The target was a head decoration protein from Hyphomicrobiales.

Target sequence: MTVLTEKLGPGSCIIQEGDHFYSRDVVVVAAGVGVTYPANTVLGKITASGKYAIYNPANNDGSQTVAAILIYPVTGEDEATVLRRHCQVKAPILNWFSGATDNQKTAGITALAALGIIAR

Starting nanobody (VHH), numbered sequentially along the chain: QVQLVESGGGLVQPGGSLRLSCAASGFSVRDSFMSWVRQAPGEGFEWVSSISWDGRIYDGDSAKGRFTTSRDDAKNTLYLQMSNLQPEDTGVYYCATSVDDDDGDPRVSWGQGTQVTVSS

Folding the sequences together gives this model.
Amino acid sequence: MTVLTEKLGPGSCIIQEGDHFYSRDVVVVAAGVGVTYPANTVLGKITASGKYAIYNPANNDGSQTVAAILIYPVTGEDEATVLRRHCQVKAPILNWFSGATDNQKTAGITALAALGIIAR
Amino acid sequence: QVQLVESGGGLVQPGGSLRLSCAASGFSVRDSFMSWVRQAPGEGFEWVSSISWDGRIYDGDSAKGRFTTSRDDAKNTLYLQMSNLQPEDTGVYYCATSVDDDDGDPRVSWGQGTQVTVSS
Repeated sequence: MTVLTEKLGPGSCIIQEGDHFYSRDVVVVAAGVGVTYPANTVLGKITASGKYAIYNPANNDGSQTVAAILIYPVTGEDEATVLRRHCQVKAPILNWFSGATDNQKTAGITALAALGIIAR
Repeated sequence: QVQLVESGGGLVQPGGSLRLSCAASGFSVRDSFMSWVRQAPGEGFEWVSSISWDGRIYDGDSAKGRFTTSRDDAKNTLYLQMSNLQPEDTGVYYCATSVDDDDGDPRVSWGQGTQVTVSS
């Protein structure tokens, strides 16, 4: 018998894919009431709460700095699996904050690379 | 305490070569994701290259065919060998590392940078 759904816990229940796949974590993503972040949304971390929200360089709460990429859509506030380190992703599939210019996307990709997330 | 000290920058004529070094302390370069990033005058940061903890090298568009990233685990030092330098390569070159903080969150630490100037 397979593991029952109610036994899947936070982060510790992520199936390890091998030594080279430590890129994923479970975090709290706070999109906001009635708001849905699609898969591949670039996220920052709000310093005060430790929750993840859409990356926007104009913010001043910590989410102005890239921190992760959302794997599955989130509506409202929920625990979510993110890519947070040492991975390579396709840049065209990333979803950026509303109104992001090409220069801002390039800056975000540079910051993701420094974090260990290579977008190309 | 994580520290990165870049060196090897300077003034070079077009077509010339430079080797940049990034001496690391407070962590092992073997266990971290490290990157070279540059900033041209009046421009944003541009990702140059990265090396993962398992030794894989990722090159940005500007590095392809001209720059070689390497590291020396025994000296705890990251290198960038630059060849065929052109005026558009002028800028401050930063070494960056992504290491988990005490809470397990990936954090990027930056060196102070080394100036590369390509001019006749």

All structures and binding effects described here were computed rather than measured, so however reasonable they look, they remain predictions.

The first mutant, P106I in CDR3, was predicted to be damaging. The binder's P106 had rested against the target's loop residues R84 and R85 and its helical L115. Isoleucine reached the same residues, but elsewhere the binder's F33 lost touch with target H86, and its W110 with target A114. Proline restricts the backbone, so it may have held CDR3 in a shape that suited the rest of the interface. The starting sequence remained the best design so far.

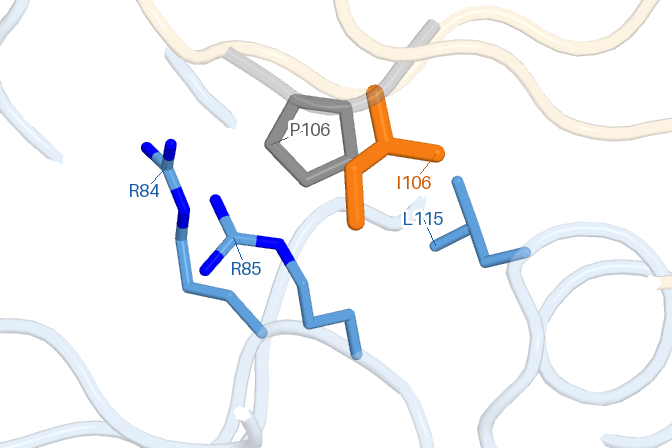
P106I beside target R84, R85 and L115, with the old side chain in gray, the new one in orange and target residues in blue. Each close-up shows one of several predicted models, with close polar atoms joined by dashes; the text counts only contacts that most of the models share.

With S35I+R56K, the modelled interface deteriorated. In CDR1, S35 had hydrogen-bonded to the backbone of target A113, whereas I35 leaned on target H86 and the binder shifted. Its F33 left target G116 and I118 for G18 and Y22, and its framework V37 came away from target T110. Position 56 in CDR2 made no lasting contact as either arginine or lysine. That made the bulkier residue at 35 the likelier cause, although the pair could not establish this, and both changes were dropped.

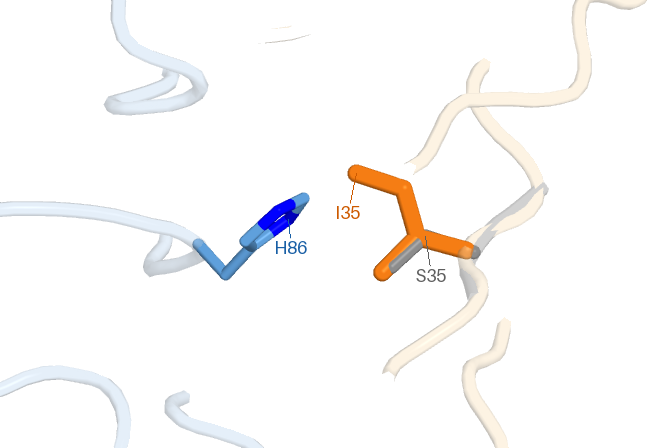
S35I near target H86, with the old binder laid onto the new pose.

Y58R, in CDR2, was predicted to destabilize the complex severely. The tyrosine had lain against Q88 and I118 on the target's strands, and with arginine the binder could no longer be placed reliably. A flat aromatic ring can cover a nonpolar side chain such as isoleucine. A flexible, charged one probably did this poorly, and it would also have brought positive charge toward target R120.

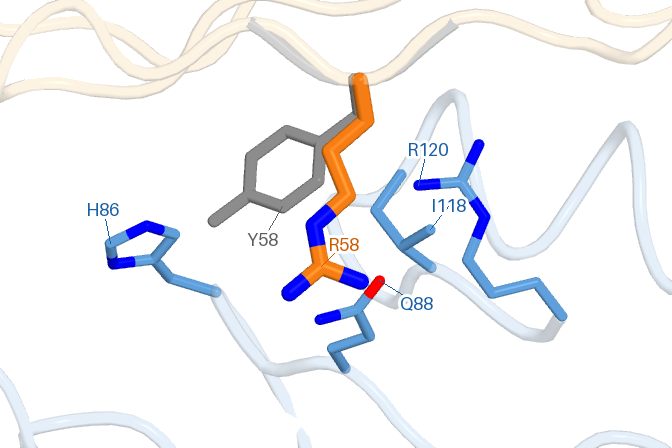
Y58R among target H86, Q88, I118 and R120, with the variant laid onto the earlier design's pose.

The predicted effect of S35P was negative. As with isoleucine, the hydrogen bond to target A113 gave way to contact with target H86, and the binder moved. Again its F33 slid from target G116 and I118 toward G18, and its V37 lost target T110. Seeing the same shift without R56K suggested that the small, polar serine suited the original seating better than either nonpolar replacement, and S35 was kept.

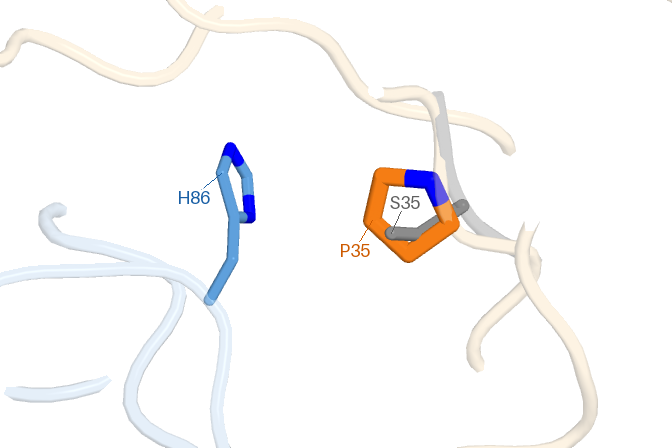
S35P near target H86, with the old binder laid onto the new pose.

P106A was predicted to be highly damaging. Where proline had nestled against target R84, R85 and L115, alanine left the model without a dependable binding arrangement. Alanine offers neither proline's backbone constraint nor as much nonpolar surface. Isoleucine had supplied the surface and fared less badly, so both properties may have mattered.

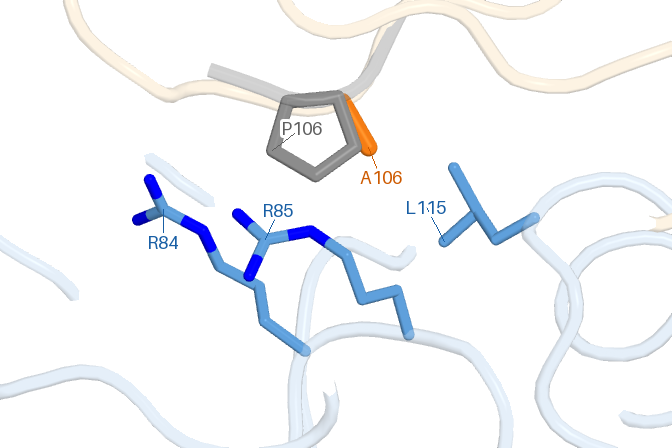
P106A beside target R84, R85 and L115.

The modelled interface improved with S52G+D59E, both in CDR2. Position 52 had no persistent target contact before or after, and E59 kept the backbone hydrogen bond that D59 had made to target R120. The binder even gave up hydrogen bonds from S35 to target A113 and from W53 to target H86, so neither was indispensable. The contacts did not explain the gain, though glycine may have let CDR2 settle differently. This mutant became the best design so far, and both changes were carried forward.

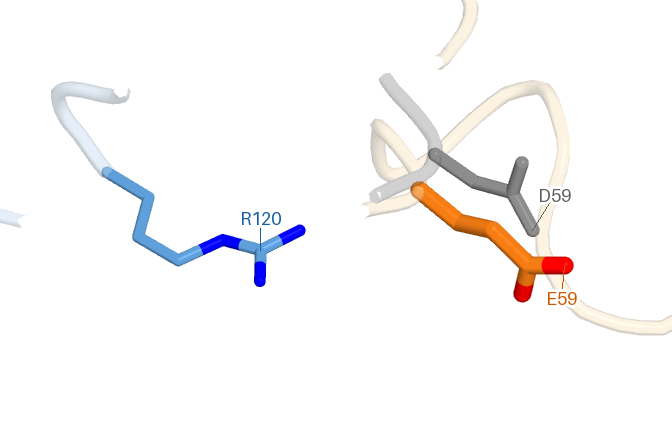
D59E next to target R120.

For Y58N+T97M, the predicted effect was strongly negative. The binder adopted a different pose, in which N58 touched target G18 and hydrogen-bonded to its backbone, in place of the tyrosine's contacts with target Q88 and I118. Position 97 in CDR3 stayed clear of the target with either side chain. An indirect effect of methionine could not be excluded, but the result agreed with Y58R in suggesting that the aromatic ring helped anchor the binder.

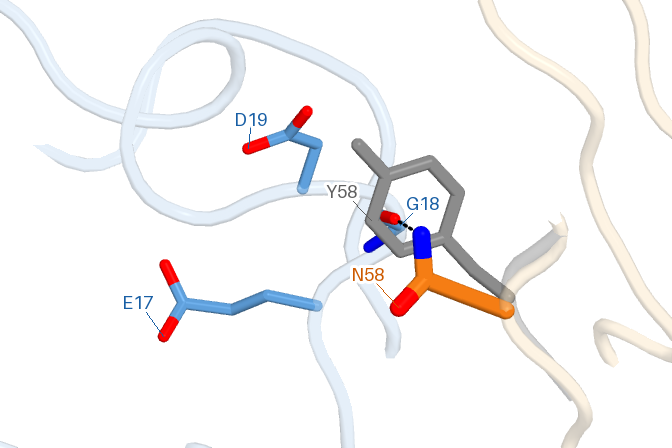
Y58N with target E17, G18 and D19, with the old binder laid onto the new pose.

W53H+D100Q was predicted to destabilize the complex greatly. The large CDR2 tryptophan had pressed against target Y22 and H86, while the smaller histidine only grazed H86. In CDR3, D100 had formed a salt bridge with target R85, and neutral glutamine merely brushed that residue and target Y22. The binder's P106 also lost its hold on R85. Either the lost aromatic surface or the lost charge pair could have been responsible, and neither change was retained.

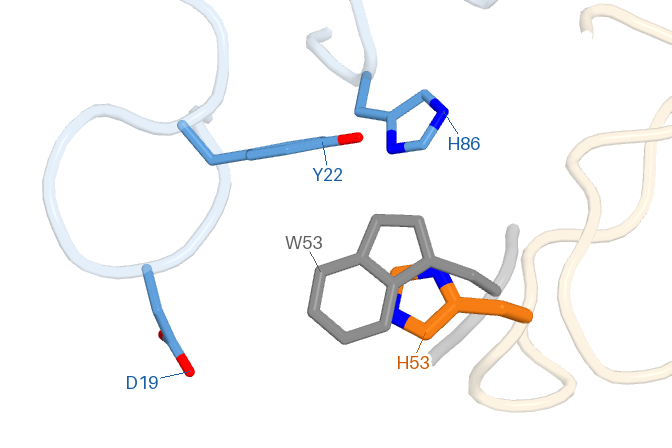
W53H with target D19, Y22 and H86.

Restoring aspartate with E59D was predicted to be tolerated. The backbone hydrogen bond to target R120 persisted, the binder's W53 regained its hydrogen bond to target H86, and its R56 met target Q16, all without appreciable benefit. Because this mutant differed from the start only by S52G, it pointed to the glycine as the main source of the earlier gain. The best design so far kept E59.

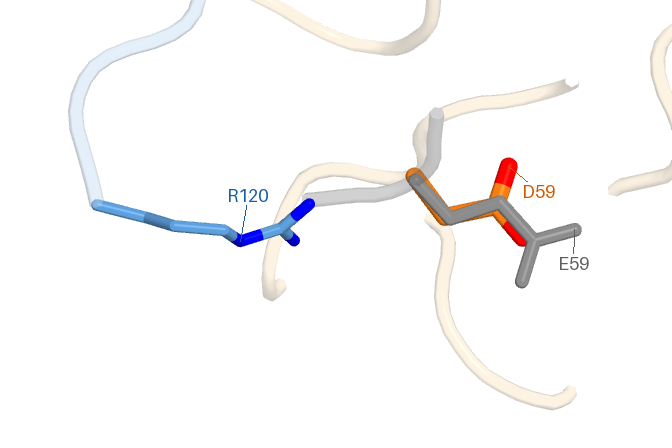
E59D next to target R120.

With G104R in CDR3, the modelled interface deteriorated sharply. The glycine backbone had hydrogen-bonded to target R84 and R85, but arginine made only glancing contact with R84. The binder's P106 also parted from target R85, and its F33 from target H86. Glycine probably allowed the backbone to approach closely, whereas a long, positive side chain would be both crowded and repelled beside the target's arginines.

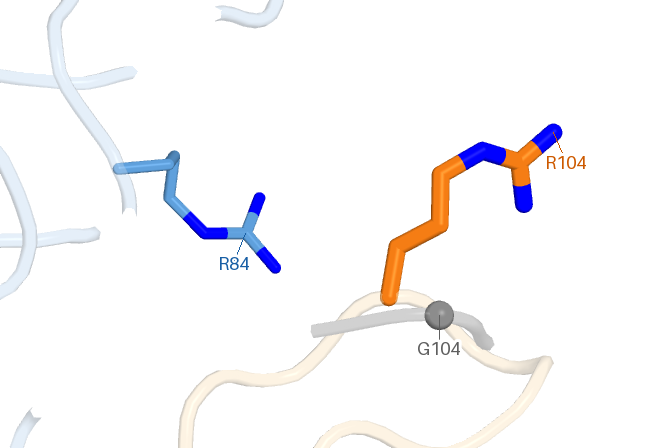
G104R near target R84.

E59Y left the modelled interface essentially unchanged. The backbone hydrogen bond to target R120 disappeared, and the tyrosine scarcely reached that residue. Since losing both the bond and the negative charge made so little difference, position 59 appeared to contribute little. With no gain to adopt, glutamate stayed.

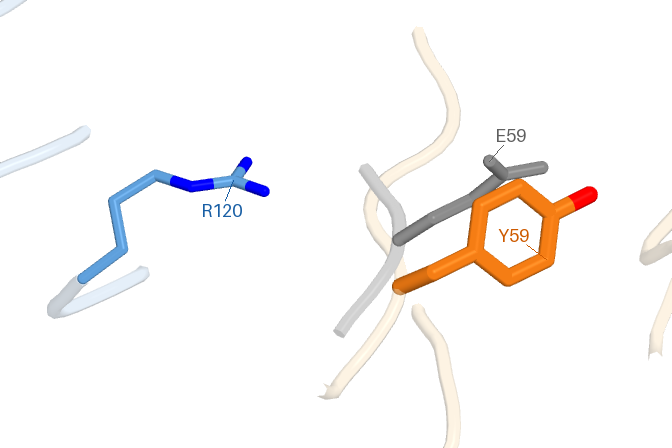
E59Y next to target R120.

S98V, in CDR3, was predicted to be advantageous. Serine had touched target L115 and hydrogen-bonded to its backbone, while valine kept only the nonpolar contact. Farther along the loop, the binder's D101 and D103 formed salt bridges with target K45, although its G104 lost the hydrogen bond to target R84. Valine is a natural partner for leucine, and its branched side chain may also have steered the acidic loop toward the lysine. The change joined S52G and D59E in the best design so far.

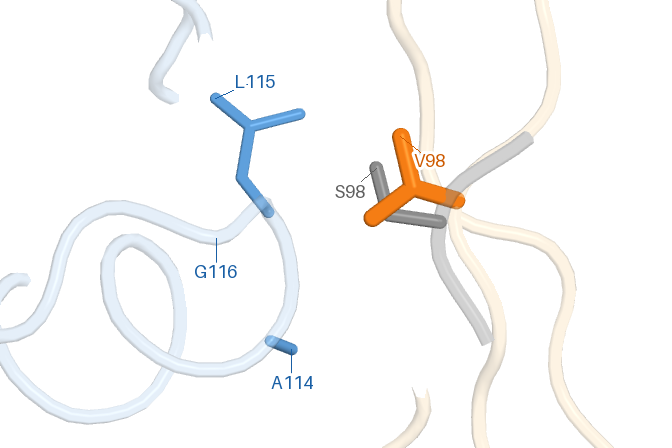
S98V against target A114, L115 and G116.

V98S+D100E had a large negative predicted effect. Serine recovered its hydrogen bond to the backbone of target L115, and E100 kept the salt bridge to target R85 while adding a hydrogen bond to target Y22. However, the binder's D101 and D103 both released target K45, and its G104 lost the backbone bond to target R85. Undoing S98V presumably accounted for part of the decline, and the longer acid may have displaced the loop further. V98 and D100 were kept.

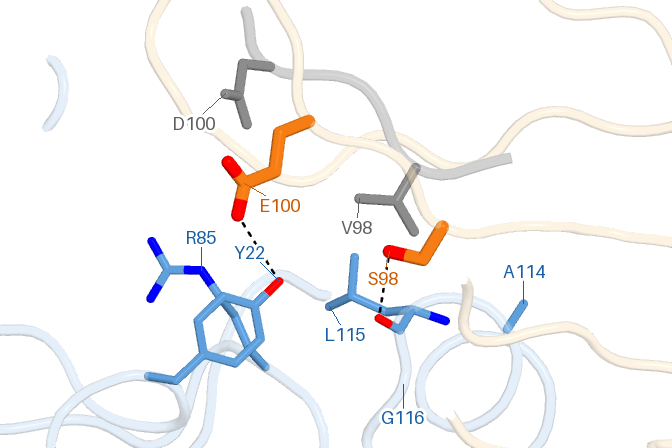
V98S and D100E with target Y22, R85, A114, L115 and G116.

D105S, also in CDR3, was predicted to stabilize the complex. Aspartate had formed salt bridges with target K45 and R84, and serine hydrogen-bonded to both while still resting against K45. The salt bridge from the binder's D101 to K45 was lost as well, so the contacts alone did not account for the improvement. The loop carried several closely spaced aspartates, and removing one may have eased their mutual repulsion while preserving a polar link to the target. S105 was carried into the best design so far.

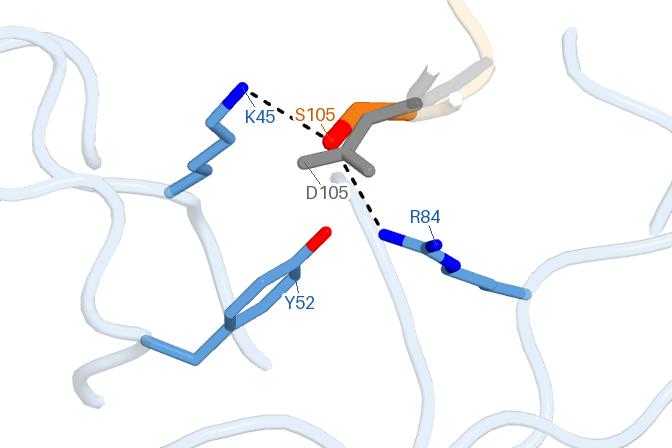
D105S with target K45, Y52 and R84.

Y58I+P106I was predicted to be severely damaging, and no trustworthy pose emerged. In the best design so far, Y58 lay against target H86, Q88 and I118 and hydrogen-bonded to H86, while P106 contacted target R84 and R85. Isoleucine is nonpolar but lacks tyrosine's flat ring and hydroxyl, and it cannot constrain a backbone as proline does. P106I had already been unfavorable alone, so the share due to Y58I remained uncertain.

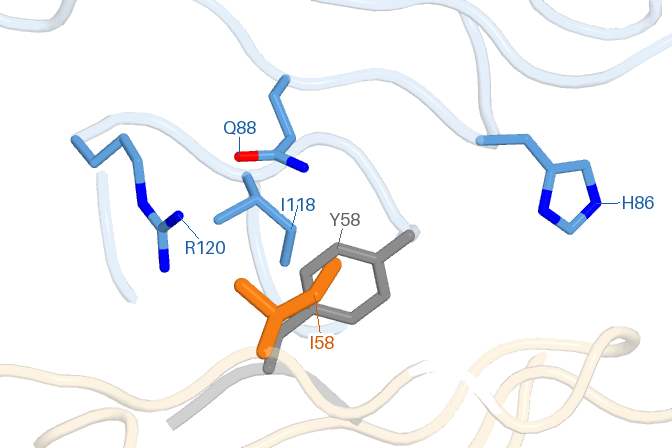
Y58I among target H86, Q88, I118 and R120.

When E59D was tried in the design containing V98 and S105, the predicted effect was neutral. This time the backbone hydrogen bond to target R120 was lost, and aspartate made no lasting target contact. As with tyrosine, the bond seemed dispensable, and E59 remained.

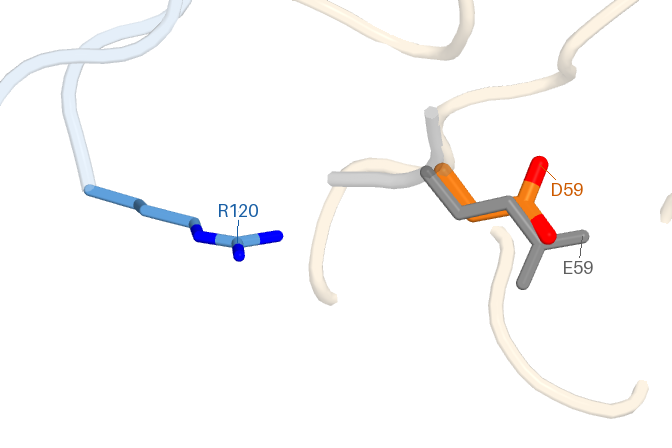
E59D next to target R120.

The best design overall carried S52G+D59E+S98V+D105S. It was predicted to be far more favorable than the start, and its interface was modelled with confidence.

Final sequence: QVQLVESGGGLVQPGGSLRLSCAASGFSVRDSFMSWVRQAPGEGFEWVSSIGWDGRIYEGDSAKGRFTTSRDDAKNTLYLQMSNLQPEDTGVYYCATVVDDDDGSPRVSWGQGTQVTVSS

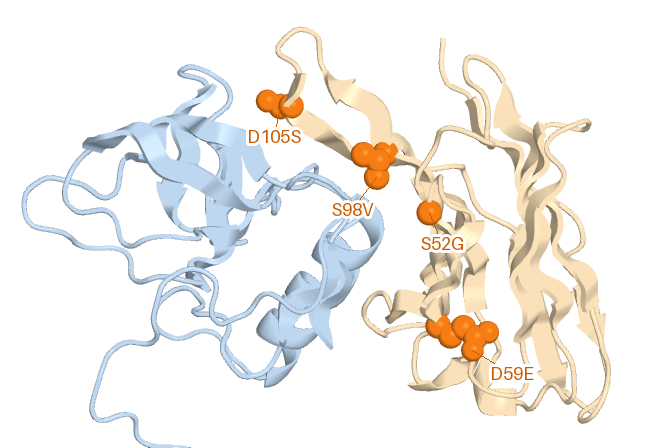
The whole final complex, with the target in pale blue, the binder in pale orange and side chains that differ from the start as orange spheres.

Against this target, the predictions favored aromatic cover for H86, Q88 and I118, supplied by the binder's Y58 together with F33 and W47. Every mutant that replaced Y58 fared much worse. The target's helix at T110 to L115 was met by the binder's framework F45, W47 and W110 and by V98 and V108 in CDR3, with valine preferred over serine at 98. Those framework residues, F33 and V108 were never varied, so their roles rested on modelled contacts alone.

For the target's basic patch of K45, R84 and R85, the predictions favored a precisely shaped CDR3 over the greatest possible negative charge: aspartates at 100 and 103, glycine at 104, a small polar serine at 105 and proline at 106. Elsewhere in the binder they favored serine at 35 and probably glycine at 52, while position 59 accepted aspartate, glutamate or tyrosine. They argued against arginine at 58 or 104, isoleucine or proline at 35, replacing P106, and giving up W53 and D100 together.